# Editing a nanobody against a peptidylprolyl isomerase

The target is a eukaryotic peptidylprolyl isomerase.

Target sequence: MGVTVQQITPGNGQTYPKKGQVVVVHYTGTLENGQKFDSSRDRGQPFKFRIGHQEVIKGWDEGVAKMSIGERAILTCSPDYGYGAIGYPGVIPPNAKLIFDVELIKLE

Starting nanobody (numbered sequentially, not by an antibody scheme): QLQLVESGGGLVQAGGSMRLSCAASRNIADYEVGWHRQAPGKQRELVAKIRGTSTDYADSVKGRFTISRDNTKNTVYLQMNSLKVEDTAVYYCAAQKNYAAVAYWGQGTQVTVSS

Backbone model:
């Protein structure tokens, strides 16, 4: 099933991440029942990762690549684009759909 | 490619203490690190986790187990006191930057608590 990207706030519509670039985001992750499991906003510090290099779950590598700078979107990741059948014990249940409210702040 | 190696497991009498170590192949100061365990026939469960100075524990180990880190040695520890037979399991450490990042797992170390 993969990842879907539902735009909340448009970005600049011109600058999209390319494989190998460092992207800077804010995000909040929730389960289908609405339970928050993670948020960079709660920590007050953006998260940086190198896109397309499997530093993050597949849903992020593909989903964030579809966002332009300044965009805020909901990424809905099927389990196989998230943590799969194993999940992460105590935090992410097995076979969980993951929902991320992501803001693409900048590329570096 | 972060590598994690657990050590410190073994046989211990109930009521005893043991300290596990999780040595990382590189700096993990900005990682959340968790200790998990899996007893025979049971699902793997989170025992304790640490991010920075913030710690969290499963109810079954609160007051008995302490997770800590030494970033100068790239190592996370699990101090286990007042051990019970029920604590018998393979203990694994895991590290990830957040719950969107890839998680890295060690191979595990056996802890056996005898009565």
């Amino acid at each position: 099933m993969g990842v879907t990207v539902q735009q909340i706030t448009p970005g600049n519509g011109q600058t999209y991440p390319k494989k190998g670039q460092v992207v800077v985001v804010h995000y909040t992750g929730t389960l289908e029942n609405g339970q928050k499991f993670d948020s960079s906003r709660d920590r007050g510090q953006p998260f940086k990762f190198r896109i397309g290099h499997q530093e993050v779950i597949k849903g992020w590598d593909e989903g964030v690549a579809k966002m332009s700078i300044g965009e805020r979107a909901i990424l809905t990741c099927s389990p196989d684009y998230g943590y799969g059948a194993i999940g992460y014990p105590g935090v992410i249940p097995p076979n969980a759909k993951l929902i991320f409210d992501v803001e693409l702040i900048k590329l570096e | 490619q972060l590598q994690l190696v657990e050590s410190g497991g073994g046989l211990v009498q109930a009521g005893g203490s043991m300290r596990l170590s999780c040595a990382a192949s590189r700096n993990i100061a900005d990682y959340e690190v968790g200790w998990h365990r899996q007893a025979p026939g049971k699902q793997r469960e989170l025992v304790a986790k640490i991010r920075g100075t913030s710690t969290d524990y499963a109810d079954s180990v609160k007051g008995r187990f302490t997770i800590s880190r030494d970033n100068t040695k790239n190592t996370v520890y699990l101090q286990m006191n007042s051990l019970k037979v029920e604590d018998t399991a393979v203990y694994y450490c895991a590290a990830q930057k957040n719950y969107a990042a890839v998680a890295y797992w060690g191979q595990g170390t056996q802890v056996t608590v005898s009565s």

All structures and outcomes here come from computation, and none has been measured in an experiment.

## The CDR3 loop

The first trial is V102P in the binder's CDR3. V102 rests against target E55 and V56 and makes a backbone-to-backbone hydrogen bond with E55. Predicted affinity is essentially unchanged, so the starting design remains the parent sequence, the best so far and the base for the next edit. P102 still touches E55 but gives up the hydrogen bond and the V56 contact. Proline's rigidity may offset those losses.

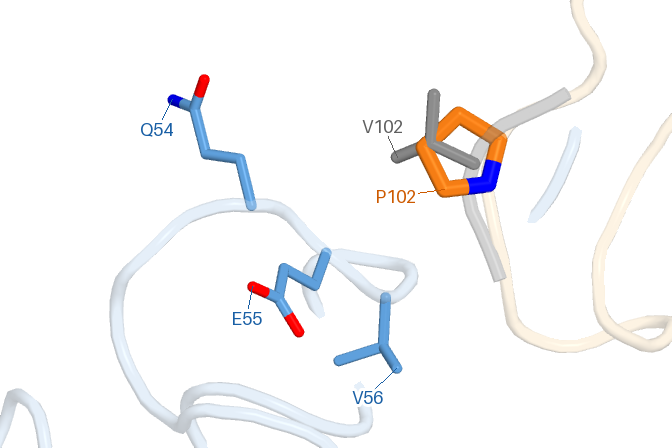
V102P beside target Q54, E55 and V56, with the old side chain in gray, the new one in orange and target residues in blue. The close-ups each come from a single predicted structure, whose polar contacts are dashed; the discussion ignores those that don't recur across predictions.

Next is N98G, which removes a binder side chain that hydrogen-bonds to target Y27 and lies against Y27 and F47. The modelled interaction holds about level, and the edit is not carried forward. G98 only grazes the target. The hydrogen bonds from binder Q96 to target Y88 and from binder A100 to target Y83 also disappear, so the contacts do not explain why glycine is tolerated.

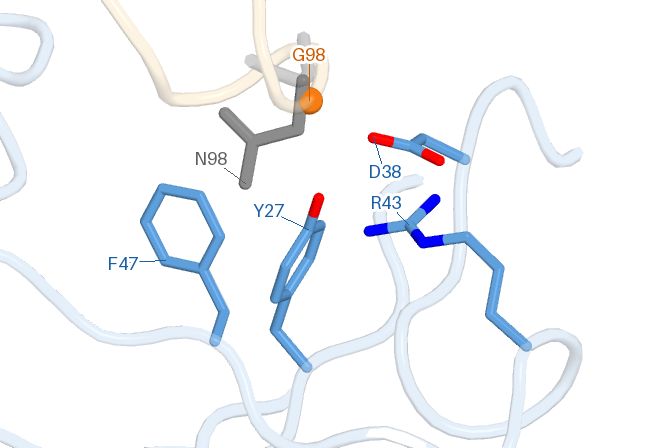
N98G with target Y27, D38, R43 and F47.

A100Y replaces a binder alanine that nestles against target W60 and F100 while its backbone hydrogen-bonds to target I57 and Y83. Predicted affinity falls steeply. The variant cannot be placed reliably on the target, leaving no new contacts to interpret. A reasonable inference is that this aromatic pocket has no room for tyrosine when the loop sits deep enough to make those backbone bonds.

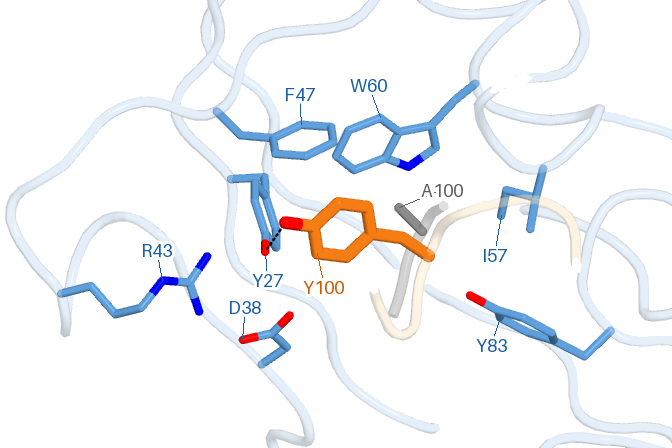
A100Y among target residues including I57, W60 and Y83.

## The face around target Y88 and the adjoining CDR3 residues

G34R adds a long, charged side chain in CDR1, where the binder's glycine only brushes target Y88. This variant is expected to be a much weaker binder. R34 lies against Y88 and hydrogen-bonds to it, but binder A94 loses its contact with that ring, and the hydrogen bond from binder Q96 moves from Y88 to target Y83. Arginine probably gains its contact by crowding out residues that already fit.

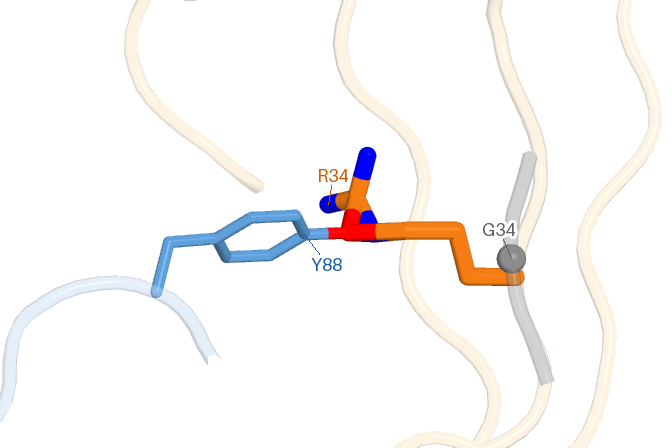
G34R next to target Y88.

The next trial combines Q96M and Y99Q. Binder Q96 touches and hydrogen-bonds to target Y88, while binder Y99 lies among target F37, D38, Y88 and V91, with a backbone hydrogen bond to D38. Together the edits make predicted binding far weaker. M96 contacts target Y83 and Y88, but Q99 no longer reaches Y88, and binder H36 loses its hold on that residue too. Removing an aromatic ring from a largely hydrophobic patch is a plausible cause, though the trial cannot separate the edits.

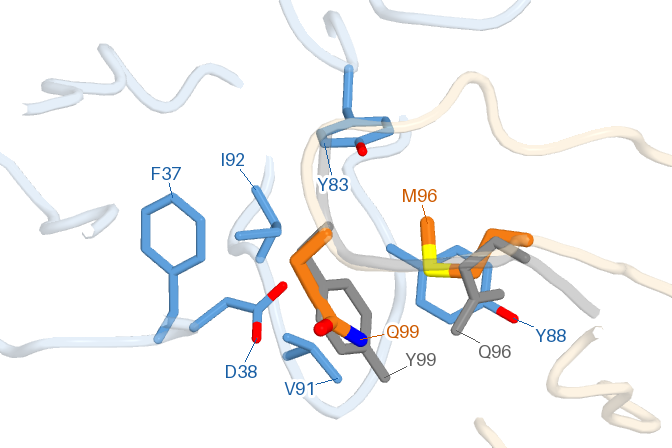
Q96M and Y99Q with target F37, D38, Y83, Y88, V91 and I92.

A94F enlarges the binder alanine that sits against target Y88 at the base of CDR3. It underperforms in silico by a wide margin. Despite its size, F94 hardly meets Y88, and binder H36 loses both its hydrogen bond to Y88 and its contact with target P89. As with G34R, extra bulk seems to disturb the recess that receives the target's tyrosine.

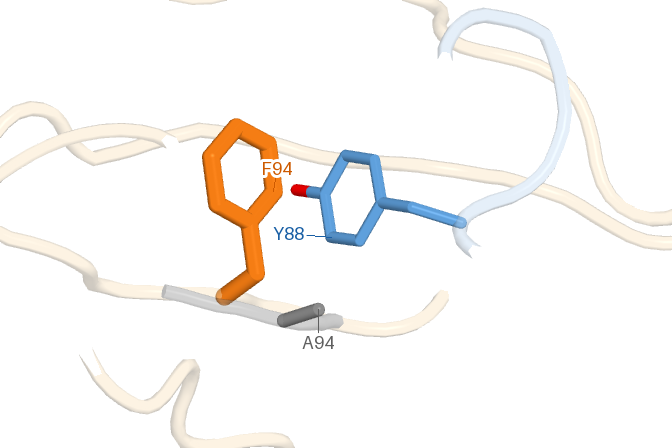
A94F next to target Y88.

G34N and N98V are then tried together, replacing the binder glycine that skims target Y88 and the asparagine that engages target Y27 and F47. The modelled interaction gets much weaker, and no dependable binding geometry emerges. Asparagine could crowd the space near Y88, or valine could strain CDR3, but neither edit can be singled out.

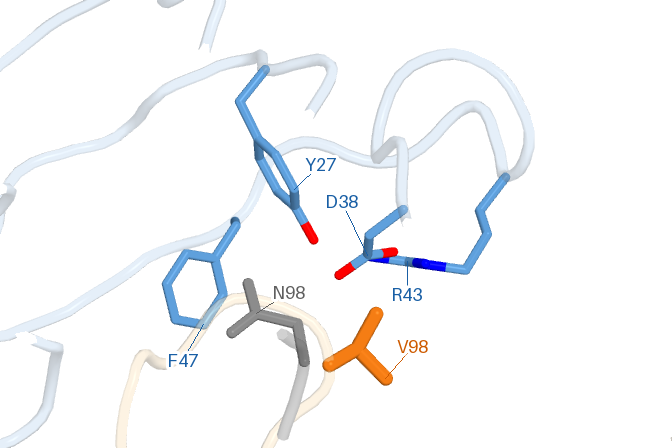
N98V, with the variant laid onto the parent sequence's pose, near target Y27, D38, R43 and F47.

N98I changes that same asparagine alone, removing the amide that hydrogen-bonds to target Y27. Predicted affinity falls sharply, again without a trustworthy pose. The missing amide is unlikely to be the whole reason, since glycine lacks it too and is tolerated. More likely, a bulky side chain that branches close to the backbone does not suit the space or the loop's turn. Valine shares that branching.

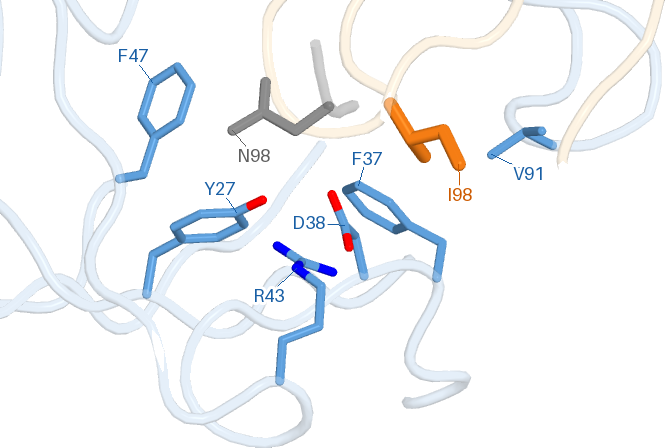
N98I among target residues including Y27, D38 and F47.

Another trial pairs Q96I with A101S. Binder Q96 leans on target Y88 and hydrogen-bonds to it, and binder A101 makes a backbone hydrogen bond to target Y83. Predicted binding is far stronger, and the variant with both edits becomes the parent sequence.

I96 now lies against both Y83 and Y88, while S101 keeps the backbone bond. Binder H36 loses its hydrogen bond to Y88 and binder K97 leaves target F47, but binder R51 is also no longer close to the like-charged target R43. Better hydrophobic packing on the tyrosines and less repulsion could both contribute. Methionine at 96 reaches the same tyrosines in a much poorer variant, however, so those contacts guarantee nothing, and the credit belongs to the pair.

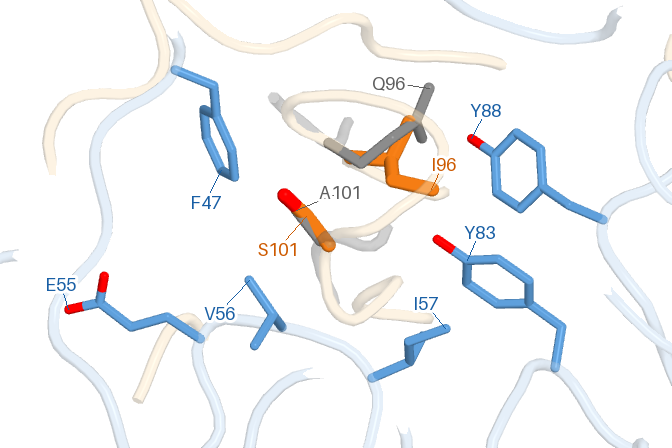
Q96I and A101S with target F47, E55, V56, I57, Y83 and Y88.

## The patch around target F37 and V91

Y99V shortens the binder side chain that spans target F37, D38, Y88 and V91. Against the updated parent sequence, it is expected to be a far weaker binder. V99 keeps its contacts with F37 and D38, including the backbone hydrogen bond, and picks up target I92, but it loses Y88 and V91. Valine appears too short to fill this patch.

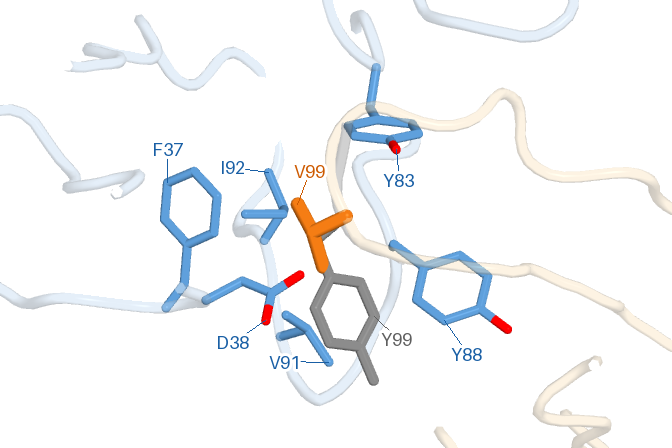
Y99V with target F37, D38, Y83, Y88, V91 and I92.

Y99I puts isoleucine in place of the same tyrosine, between target F37 and Y88. Predicted affinity falls, though less than with valine. I99 touches target F37, D38, Y83, V91 and I92 but misses Y88. Its extra carbon may recover some packing, yet a branched aliphatic group seems a poor substitute for a long, flat ring.

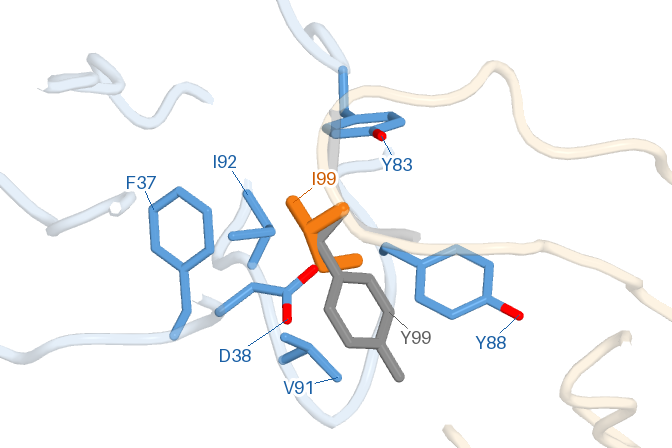
Y99I with target F37, D38, Y83, Y88, V91 and I92.

In CDR2, K49W replaces a binder lysine that makes only glancing contact with target V91. The variant underperforms in silico. W49 finds no consistent contact with the target, so the added hydrophobic surface buys no packing. So small a change in contacts does not fully explain the decline.

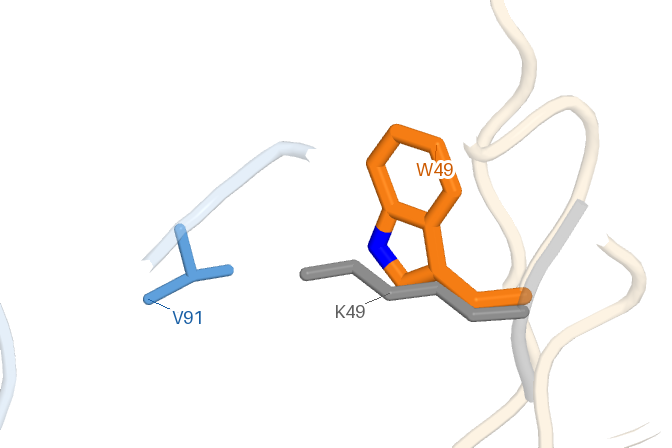
K49W near target V91.

## The edge at target Q54 and E55

V102R returns to the binder valine that touches target E55 and V56 and pairs its backbone with that of E55. Predicted affinity rises, and the edit joins Q96I and A101S in the parent sequence. R102 preserves the backbone hydrogen bond, which proline does not, and shifts its packing to target Q54. A long side chain with a polar tip may suit this polar edge better. Its charge could also complement E55, although no salt bridge is seen.

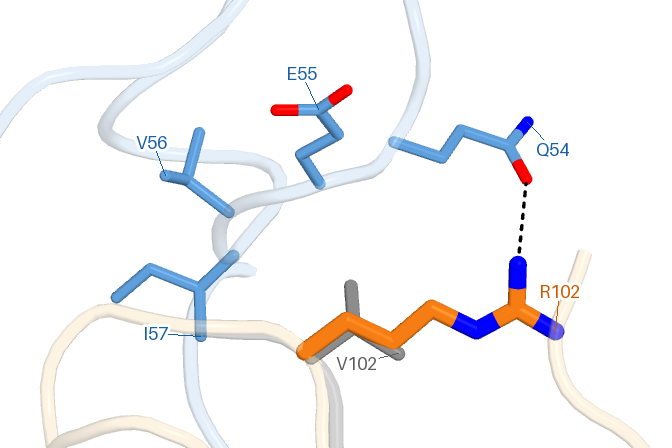
V102R beside target Q54, E55, V56 and I57.

## CDR1 and CDR3 near target Y88

E32M swaps a CDR1 glutamate that scarcely reaches target Y88 for a hydrophobic residue of similar length. The modelled interaction gets weaker. M32 does settle against Y88, and binder H36 regains contact with that ring, so the contacts alone do not account for the result. Glutamate may contribute through its charge or by supporting the binder's own loops.

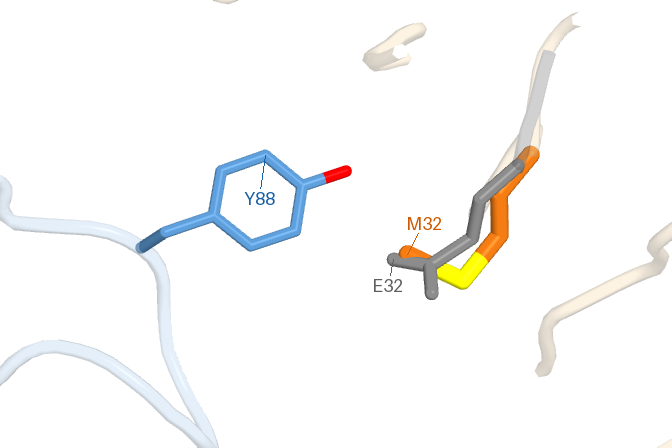
E32M next to target Y88.

Y99R and Y104F are tested as a pair. Binder Y99 occupies the patch formed by target F37, D38, Y88 and V91, whereas binder Y104 only just meets target Q54. Predicted binding is weaker. R99 retains the tyrosine's partners and adds a backbone hydrogen bond to target Y83. F104 has no lasting contact with the target, and binder A100 loses touch with target F100. From this trial alone, either edit could be responsible.

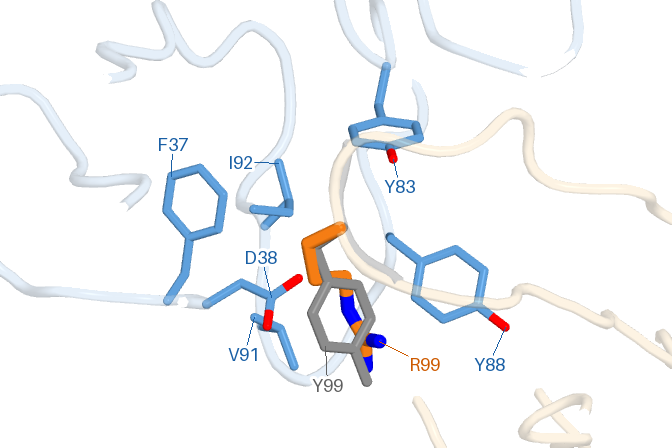
Y99R from the paired edit, with target F37, D38, Y83, Y88, V91 and I92.

Y99R alone replaces the ring in that patch while leaving binder Y104 in place. It also underperforms in silico, so Y104F is not needed for a decline. R99 again reaches target F37, D38, Y88 and V91, with backbone hydrogen bonds to D38 and Y83. Arginine has the length, but a flexible, charged chain probably fits these mostly nonpolar surroundings less well. A preference for an aromatic ring would fit the glutamine, valine and isoleucine variants too.

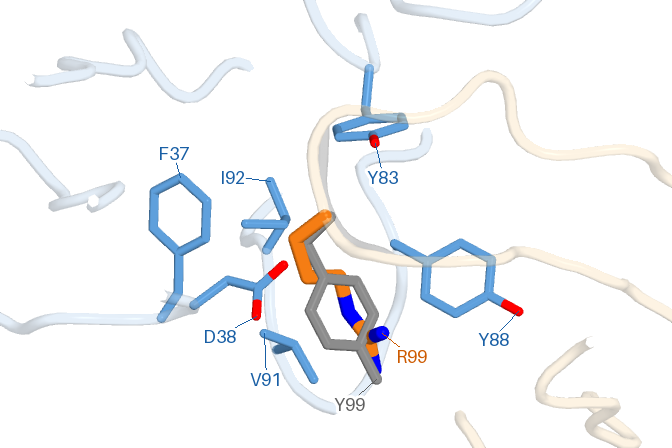
Y99R alone, with target F37, D38, Y83, Y88, V91 and I92.

## The whole interface

The best design overall carries Q96I, A101S and V102R. It is expected to be a much stronger binder than the starting nanobody, and its interface is modelled with confidence.

Final sequence: QLQLVESGGGLVQAGGSMRLSCAASRNIADYEVGWHRQAPGKQRELVAKIRGTSTDYADSVKGRFTISRDNTKNTVYLQMNSLKVEDTAVYYCAAIKNYASRAYWGQGTQVTVSS

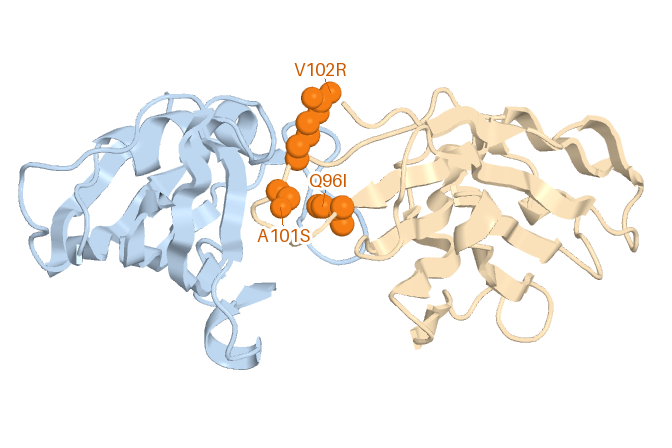
The final complex, with the target in pale blue, the binder in pale orange and the side chains that differ from the start as orange spheres.

The predictions favor a CDR3 that sits in the target's aromatic pocket and makes backbone hydrogen bonds to target D38, E55, I57 and Y83. Within that loop, they favor a small alanine at binder position 100, against target W60 and F100, and tyrosine at 99 over every replacement tried. Binder position 98 accepts asparagine or glycine. Hydrophobic I96 against target Y83 and Y88 is favored in combination with S101, and the long, polar R102 suits the edge at target Q54 and E55.

Target Y88 and P89 anchor the rest of the modelled interface, held by binder A94 and A103 and framework residues H36, R44, L46 and W105. The predictions argue against bulk at binder positions 34, 94 and 100, isoleucine at 98, and the hydrophobic swaps E32M and K49W. Around target Y88 especially, they favor preserving the existing fit, since an added contact can still come with lower predicted affinity.